The target was a Bet v I/Major latex protein domain-containing protein from Asparagus officinalis.

Target sequence: MKGNVSQDVDMEATADEAWGVFGTLRVVELICKVLSGAVSRAEVDGDGGVGTVISFVFASAFKEKIVALDNEKRIKEVEVIQGGLLDLGFKSHRVRFEIMEKNQSHSIIKSTIEYEIDDEHAEKASVVDDNNIGRLATLVEGVAKCHLEEKANAVKC

Starting minibinder sequence: MRFKRLFLESGLSKEFGLLKEFVKSINDKEEEILDEIYEEARSEGKSEEEAIKIAASKFPFIFIF

Computed backbone of the complex, before any changes:
Amino acid sequence: MKGNVSQDVDMEATADEAWGVFGTLRVVELICKVLSGAVSRAEVDGDGGVGTVISFVFASAFKEKIVALDNEKRIKEVEVIQGGLLDLGFKSHRVRFEIMEKNQSHSIIKSTIEYEIDDEHAEKASVVDDNNIGRLATLVEGVAKCHLEEKANAVKC
Amino acid sequence: MRFKRLFLESGLSKEFGLLKEFVKSINDKEEEILDEIYEEARSEGKSEEEAIKIAASKFPFIFIF
């Protein structure tokens, strides 16, 4: 079976500024700060464009690949190629980020989890649908907050 | 036996801010999955701490960016 689920996060930044975080390798740097303790570093193979592979360093390997990047529409798709939901019997796991303007000072970050799982394991889909979209939204909020805090500190200098 | 308690009582949870909150939020079905991952790692000879890390890293707390 296939599934998808989405959640929106408001960020106090223009769509272009939000895209400068979520559409570039800047997000990788910030996620390591948000998850410090659990993730000590990330290994990046690529320049942040399509085909870039990001490996998060942990007890077991988690690798993801940027499979689509549209700078005009501010849409990025990333596919898990090792670890995560694939270790739970999922056949595929992708996330799509879409950055939309809300007003002059705010943007919306829409996160969508798309997955495919064999019908014999379909009961595990509730792990994604019920809870993980909310946790992804919390991580997105954390990245946005970390960016804005760093921006505020740099201005004070 | 229950993963939530094992993680929160371990030294690991002291270092894991946001991940700690995610573990606190797991429901019974999610905890059953994590318990199975933990017990399999222990049966393979992994230490308690290592098994906790393995289970936490396989559960989809850490997302794609």
């Amino acid at each position: 079976m296939k599934g998808n689920v989405s959640q929106d996060v408001d960020m106090e930044a223009t769509a272009d500024e939000a895209w400068g975080v979520f559409g570039t390798l800047r997000v990788v740097e910030l996620i390591c700060k948000v998850l410090s303790g659990a993730v000590s570093r990330a290994e990046v193979d690529g320049d942040g464009g399509v085909g870039t592979v990001i490996s998060f360093v942990f007890a077991s390997a988690f690798k993801e690949k940027i499979v689509a990047l549209d700078n005009e529409k501010r849409i990025k798709e990333v596919e898990v190629i090792q670890g995560g939901l694939l270790d739970l019997g999922f056949k595929s796991h992708r996330v799509r980020f879409e950055i939309m303007e809300k007003n002059q000072s705010h943007s919306i970050i829409k996160s969508t989890i798309e997955y495919e799982i064999d019908d014999e394991h379909a009961e595990k889909a509730s792990v994604v649908d019920d809870n993980n979209i909310g946790r992804l939204a919390t991580l997105v909020e954390g990245v946005a907050k970390c960016h804005l805090e760093e921006k505020a500190n740099a201005v004070k200098c | 036996m229950r993963f939530k308690r094992l993680f929160l009582e371990s030294g690991l949870s002291k270092e894991f801010g946001l991940l700690k909150e995610f573990v606190k939020s797991i429901n019974d079905k999610e905890e059953e999955i994590l318990d199975e991952i933990y017990e399999e790692a222990r049966s393979e000879g992994k230490s308690e701490e290592e098994a906790i890390k393995i289970a936490a890293s396989k559960f989809p707390f850490i997302f794609i960016f």

All structures and outcomes described here were computed, and none was measured.

## Trial 1: position 65

The binder's C-terminal phenylalanine 65 was changed to proline. It had lain among target Phe22, Val27, Ile31, Phe97, Leu139, Val140 and Val143, with a backbone hydrogen bond to target Glu64. Predicted binding was reduced. The variant could not be placed reliably, so loss of a hydrophobic anchor was only a plausible explanation.

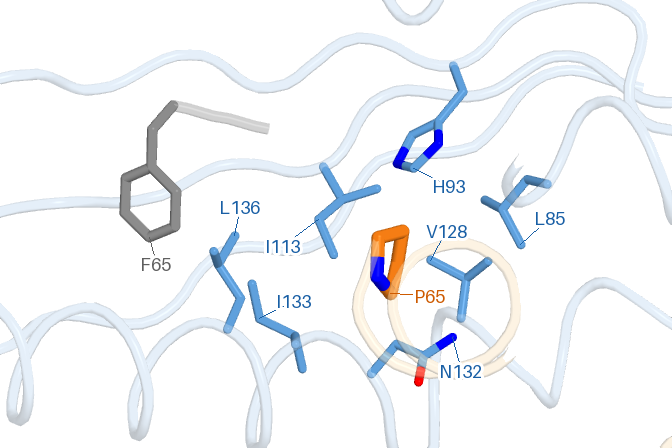
Phenylalanine 65 (gray) to proline (orange), with the variant overlaid on the earlier pose near target residues (blue) including His93, Ile113 and Leu136. Only one of the repeated predictions is pictured each time, with dashes for its possible hydrogen bonds; the text follows the consensus of the predictions, so the two can differ.

## Trial 2: position 16

Phenylalanine 16, in binder helix 2, rested against target Gly37 and Ala38 and was changed to alanine. The substitution was predicted to be neutral and was not retained. Alanine only grazed Gly37, suggesting that the ring had contributed little.

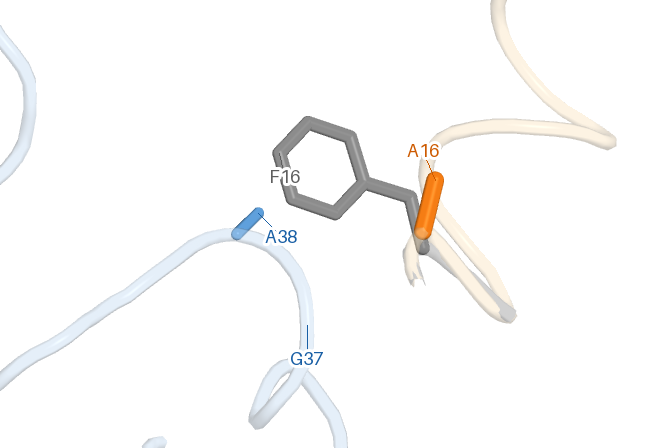
Phenylalanine 16 to alanine, beside target Gly37 and Ala38.

## Trial 3: position 30

In binder helix 4, glutamate 30 was changed to leucine. Glutamate had formed a hydrogen bond with target Asn131 and a salt bridge with target Arg135. The variant was a poorer predicted binder. Leucine met target Val127, and binder Phe61 reached target Phe58, but this nonpolar packing apparently could not replace the carboxylate's interactions.

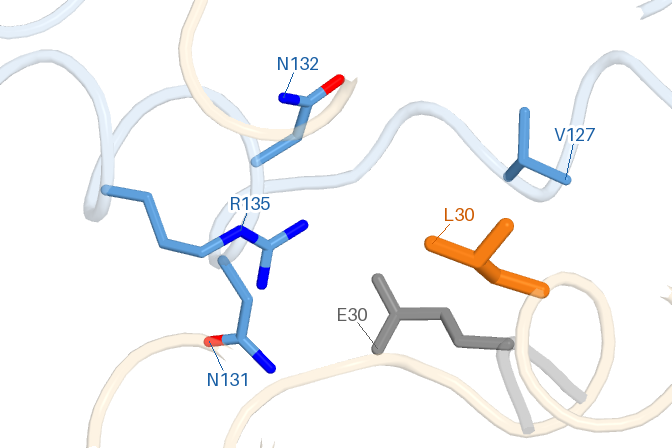
Glutamate 30 to leucine, with target Val127, Asn131, Asn132 and Arg135.

## Trial 4: position 26

Isoleucine 26, a binder loop residue in marginal contact with target Arg135, was changed to leucine. Predicted binding was essentially unchanged, and the starting design remained the incumbent. Leucine was equally peripheral, which probably explained the tolerance despite some contact changes elsewhere.

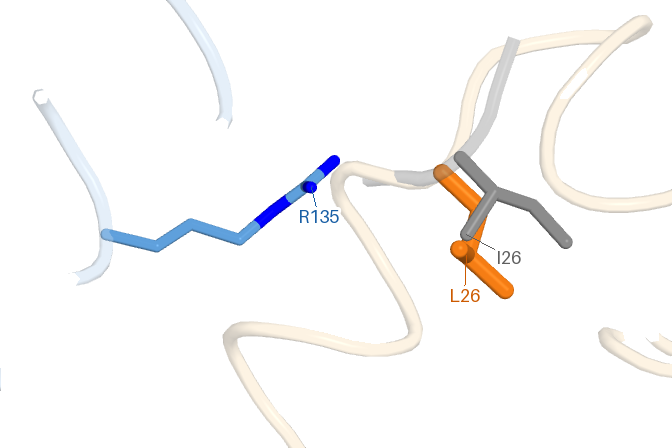
Isoleucine 26 to leucine, near target Arg135.

## Trial 5: position 22

Phenylalanine 22 in binder helix 3, which lay against target Arg135 and Thr138, was changed to tyrosine. The calculation favored neither residue, and phenylalanine was kept. Tyrosine preserved the packing and added hydrogen bonds to the backbone of target Arg135 and Leu139. These may only have repaid the cost of removing water from the hydroxyl.

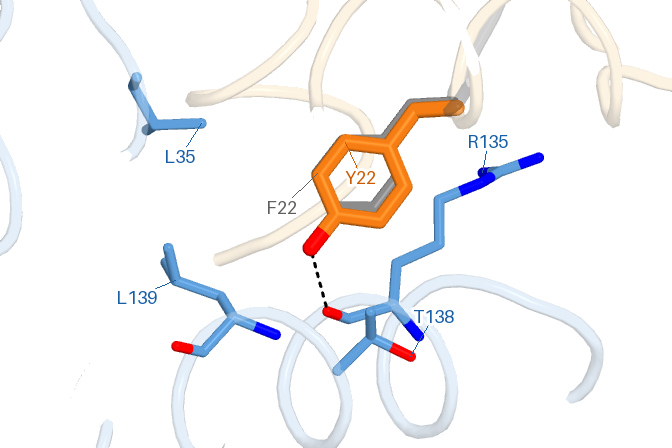
Phenylalanine 22 to tyrosine, with target Leu35, Arg135, Thr138 and Leu139.

## Trial 6: position 59

In binder helix 5, phenylalanine 59 contacted target Val127 and was changed to tryptophan. By the model, the variant was less likely to bind. Tryptophan lost the Val127 contact and merely brushed target Arg135, suggesting that the larger ring did not fit the same space.

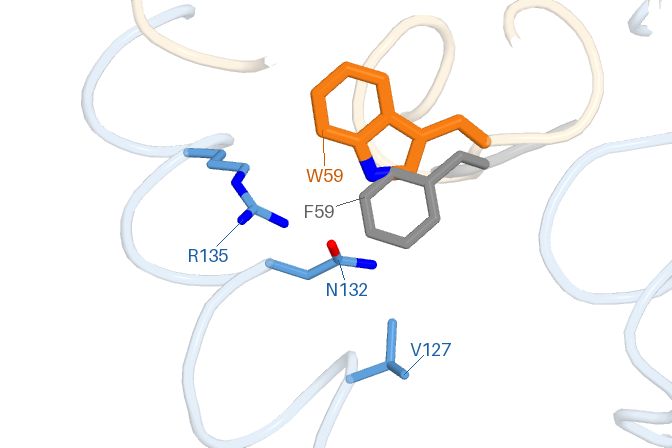
Phenylalanine 59 to tryptophan, near target Val127, Asn132 and Arg135.

## Trial 7: position 18

Leucine 18 in binder helix 3 was changed to tyrosine. It had sat against target Leu35 and Leu139. The substitution was predicted to be deleterious. No dependable pose emerged to explain this, although a bulkier, hydroxyl-bearing ring might be poorly accommodated between two leucines.

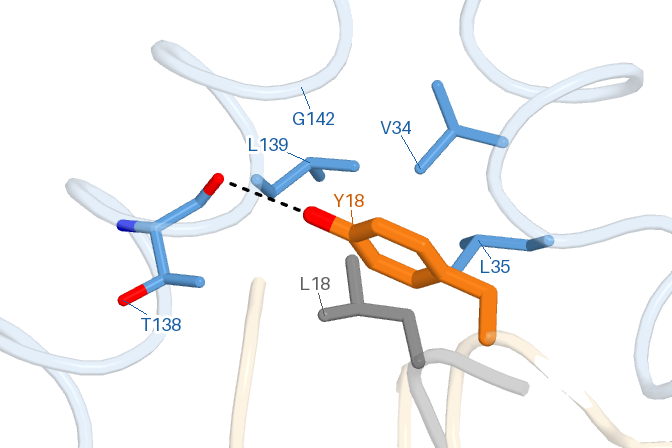
Leucine 18 to tyrosine, with target Val34, Leu35, Thr138 and Leu139.

## Trial 8: position 61

Phenylalanine 61 in binder helix 5, which had no consistent target contact, was changed to glutamine. Predicted binding was improved, and the variant became the incumbent. Glutamine formed hydrogen bonds to the backbone of target Ser60 and Gly84 and lay against target Phe62 and Gly84. Its amide probably satisfied backbone groups that a phenyl ring could not.

The neighboring binder residues also settled differently. Pro60 met target Ala38 and Phe58, Ile64 occupied the patch of target Arg135, Leu136 and Leu139 previously held by binder Phe63, and the backbone hydrogen bond of binder Phe65 moved to target His93. The benefit may therefore have involved the whole segment.

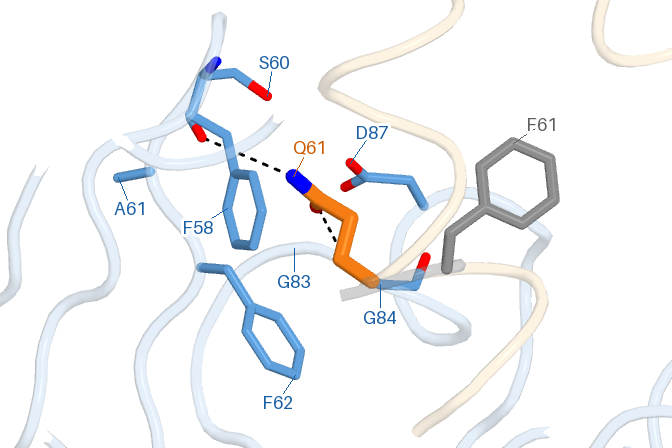
Phenylalanine 61 to glutamine, with the old binder overlaid on the new pose near target Ser60, Phe62 and Gly84.

## Trial 9: position 65

Binder phenylalanine 65 was changed to proline in the Gln61 incumbent. Here it had contacted target Ile31, Leu35, Phe62 and Leu139, with a backbone hydrogen bond to target His93. The calculation strongly disfavored the substitution. Proline instead touched target His93, Ile113 and Asn132, and the hydrogen bond disappeared. Its short reach and lack of a backbone NH could both have contributed.

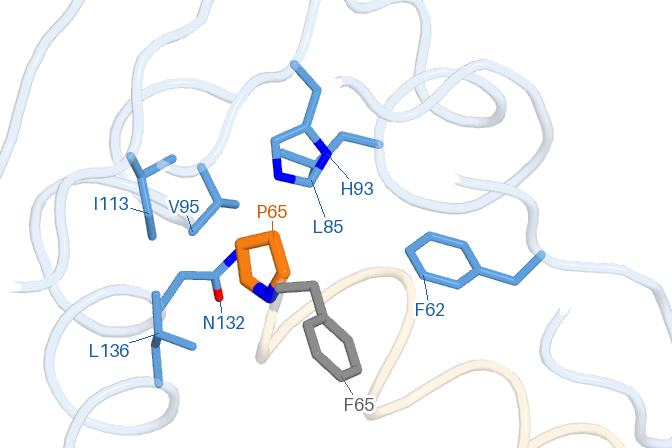
Phenylalanine 65 to proline, with target Phe62, His93, Ile113 and Asn132.

## Trial 10: position 62

Isoleucine 62 in binder helix 5 was changed to threonine. It had rested on target Gly84 and Leu88 and made a backbone hydrogen bond to target Asn132. The result was a far poorer predicted binder. Threonine contacted target Leu85 instead and bonded to Asn132 through its side chain. The hydroxyl apparently did not compensate for the lost packing on Leu88.

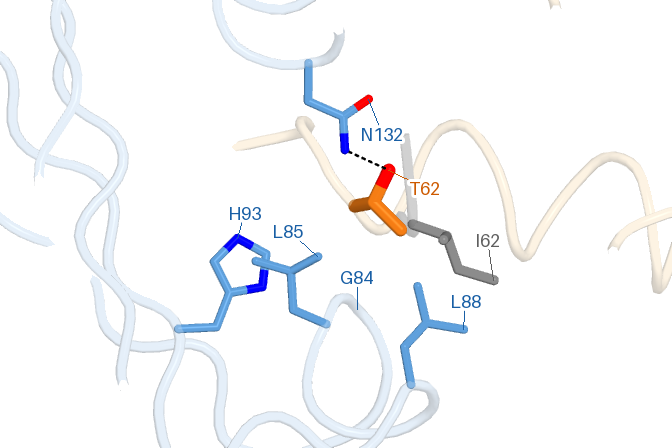
Isoleucine 62 to threonine, with target Gly84, Leu85, Leu88 and Asn132.

## Trial 11: position 64

Isoleucine 64, at the end of binder helix 5, covered target Arg135, Leu136 and Leu139 and was changed to leucine. Predicted binding was greatly reduced. Leucine kept Arg135 and Leu139 but exchanged Leu136 for target Leu35, while binder Pro60 lost target Ala38. Because the two side chains are isomers, the penalty probably reflected shape rather than size or hydrophobicity.

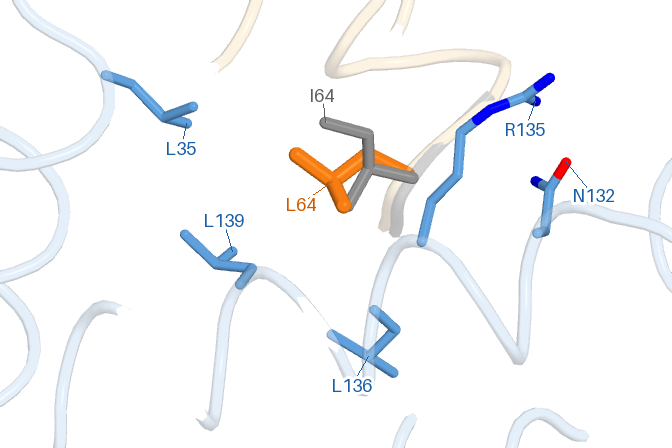
Isoleucine 64 to leucine, among target Leu35, Arg135, Leu136 and Leu139.

## Trial 12: position 19

In binder helix 3, leucine 19, by now only grazing target Ala38, was changed to valine. The substitution was predicted to be beneficial and joined Gln61 in the incumbent. Valine made faint contact with target Leu35 and Ala38, and binder Lys29 lost a hydrogen bond to the backbone of target Glu123. These contacts did not explain the gain.

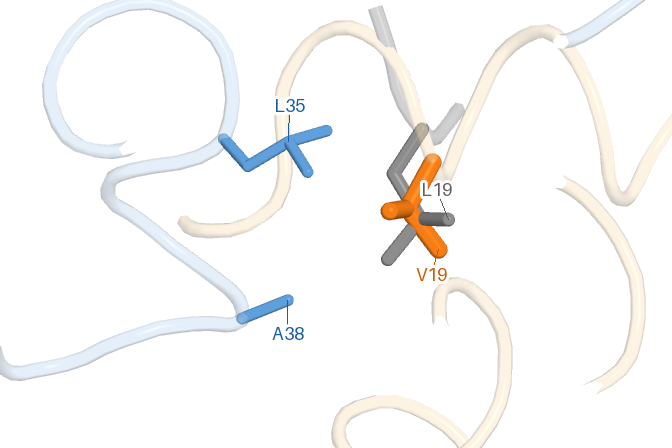
Leucine 19 to valine, near target Leu35 and Ala38.

## Trial 13: position 62

With Val19 in place, binder isoleucine 62 was changed to threonine. Isoleucine had retained its contacts with target Gly84, Leu88 and Asn132. The variant was much less likely to bind, by the model. Threonine kept the backbone hydrogen bond to Asn132 and added a side-chain bond, but its packing shifted to target Leu85, and binder Pro60 lost target Leu35 and Ala38. Survival of the backbone bond pointed to altered packing as the likelier cause.

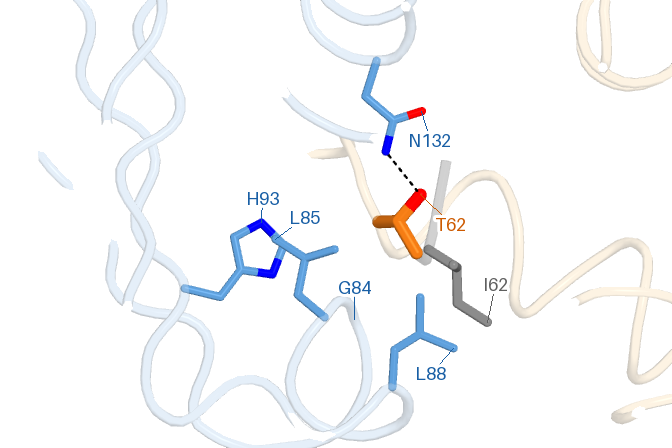
Isoleucine 62 to threonine, beside target Leu85, Leu88, His93 and Asn132.

## Trial 14: position 33

Isoleucine 33 in binder helix 4, which leaned on target Leu88, was changed to methionine. The calculation disfavored this substitution. Methionine still touched Leu88, so the contacts offered no explanation, although its more flexible chain may have been costlier to hold in place.

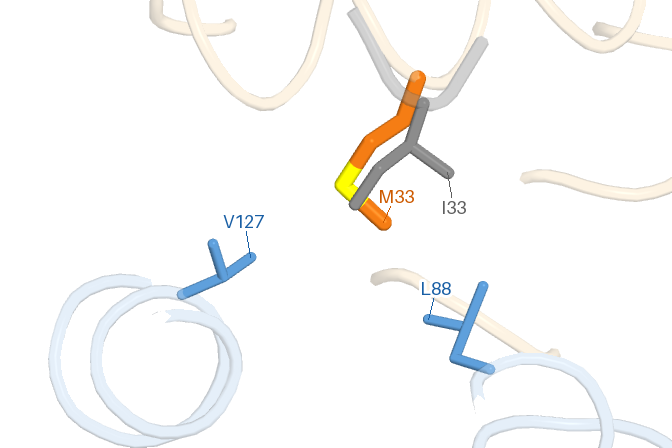
Isoleucine 33 to methionine, with target Leu88 and Val127.

## Trial 15: position 57

Serine 57 in binder helix 5 lay against target Ala59 and was changed to tyrosine. Predicted binding was reduced. The ring additionally reached target Ala38 and Phe58, but binder Pro60 lost target Leu35 and binder Ile64 lost target Leu136. The added bulk may have displaced the C-terminal segment from more valuable contacts.

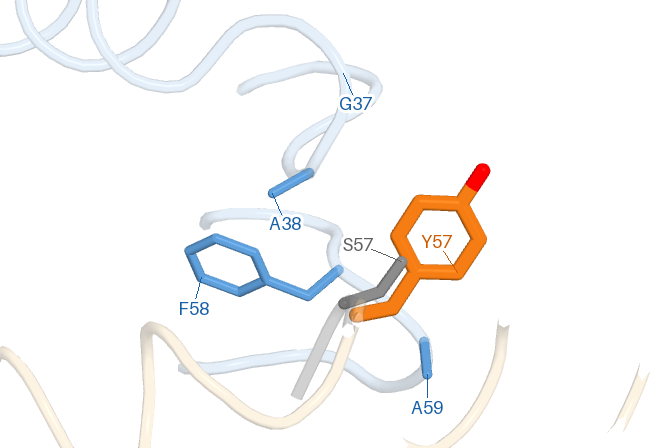
Serine 57 to tyrosine, near target Gly37, Ala38, Phe58 and Ala59.

## Trial 16: position 65

Binder phenylalanine 65, surrounded by target Ile31, Leu35, Phe62 and Leu139, was changed to histidine. The substitution was predicted to be strongly deleterious. Histidine made backbone hydrogen bonds to target His93 and Asn132 but kept only Phe62 as a packing partner. A smaller, polar ring seemed ill suited to this hydrophobic pocket.

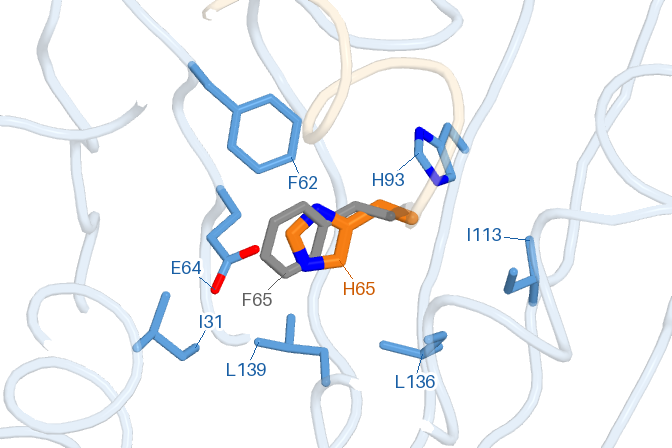
Phenylalanine 65 to histidine, with target Ile31, Phe62, His93 and Leu139.

## Trial 17: position 23

Valine 23 in binder helix 3, which made no persistent target contact, was changed to isoleucine. The variant was a better predicted binder and became the incumbent. Isoleucine likewise stayed off the interface. Elsewhere, binder Lys58 gained a hydrogen bond to target Ser60, while binder Glu30 and Ile62 lost packing against target Asn131 and Gly84, respectively. The effect was presumably indirect, perhaps through packing within the binder.

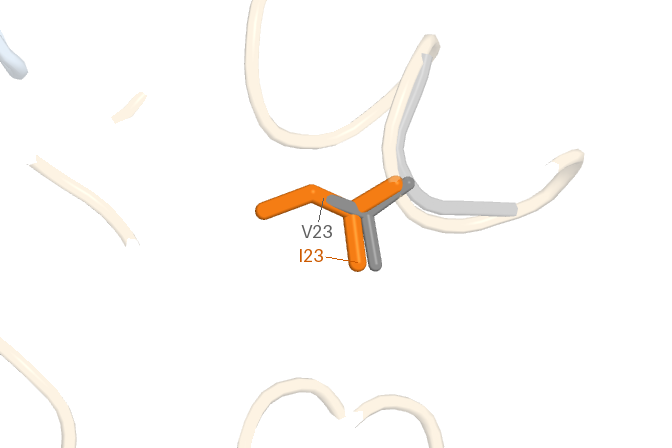
Valine 23 to isoleucine, with no target residue near enough to be drawn.

## Trial 18: position 62

Binder isoleucine 62 was changed to threonine in the Ile23 incumbent, where it had touched target Leu88 and made a backbone hydrogen bond to target Asn132. Predicted binding was sharply reduced. Threonine again traded Leu88 for target Leu85 and bonded to Asn132 through its side chain, while binder Lys58 lost its bond to target Ser60. The same penalty in three backgrounds suggested that this site favored a hydrophobic side chain.

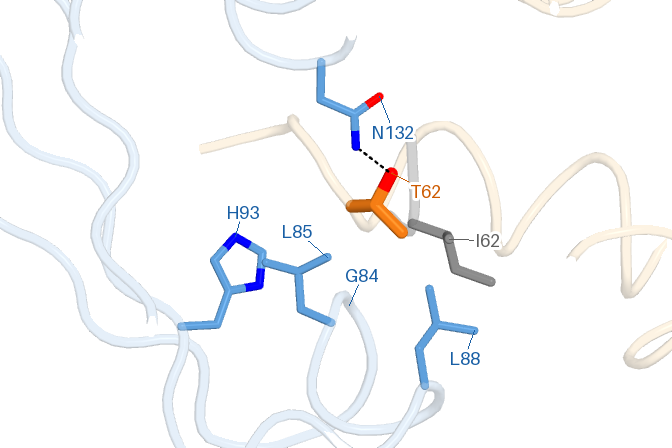
Isoleucine 62 to threonine, near target Gly84, Leu85, Leu88 and Asn132.

## Final design and target preferences

The best design combined phenylalanine 61 to glutamine, leucine 19 to valine and valine 23 to isoleucine. It was a far better predicted binder than the starting design, and its interface was modelled with confidence.

Final sequence: MRFKRLFLESGLSKEFGLVKEFIKSINDKEEEILDEIYEEARSEGKSEEEAIKIAASKFPQIFIF

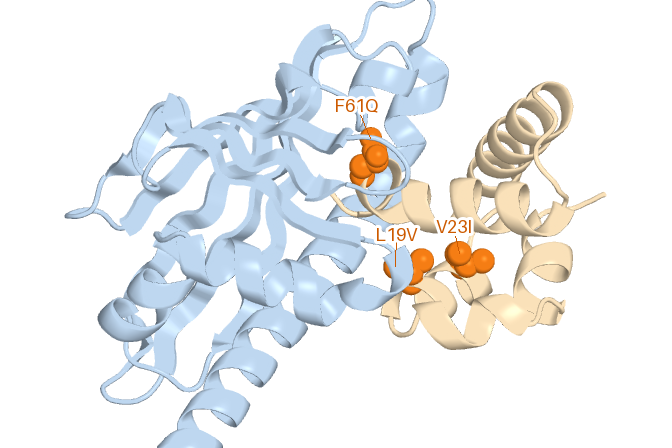
The final complex, with the target in pale blue, the binder in pale orange and the substituted side chains as orange spheres.

The predictions favored an interface carried mainly by the binder's C-terminal segment. At position 61, they favored an amide that could bond to the backbone of target Phe58, Ser60 and Gly84. Nearby they preferred closely fitted hydrophobic side chains: isoleucine 62 against target Leu88, isoleucine 64 against target Arg135, Leu136 and Leu139, and phenylalanine 65 among target Ile31, Leu35, Phe58, Phe62 and Leu139.

Around this core, the calculation favored keeping binder Glu30 paired with target Asn131 and Arg135, and binder Ile33 on target Leu88. The β-branched binder residues Val19 and Ile23 were preferred despite little or no target contact, whereas positions 16, 22 and 26 tolerated the single replacement tried at each.

The predictions disfavored larger aromatic residues at binder positions 18, 57 and 59, leucine at 30 or 64, methionine at 33, threonine at 62, and proline or histidine at 65. At positions 62 and 65, added hydrogen bonds did not appear to make up for lost hydrophobic packing.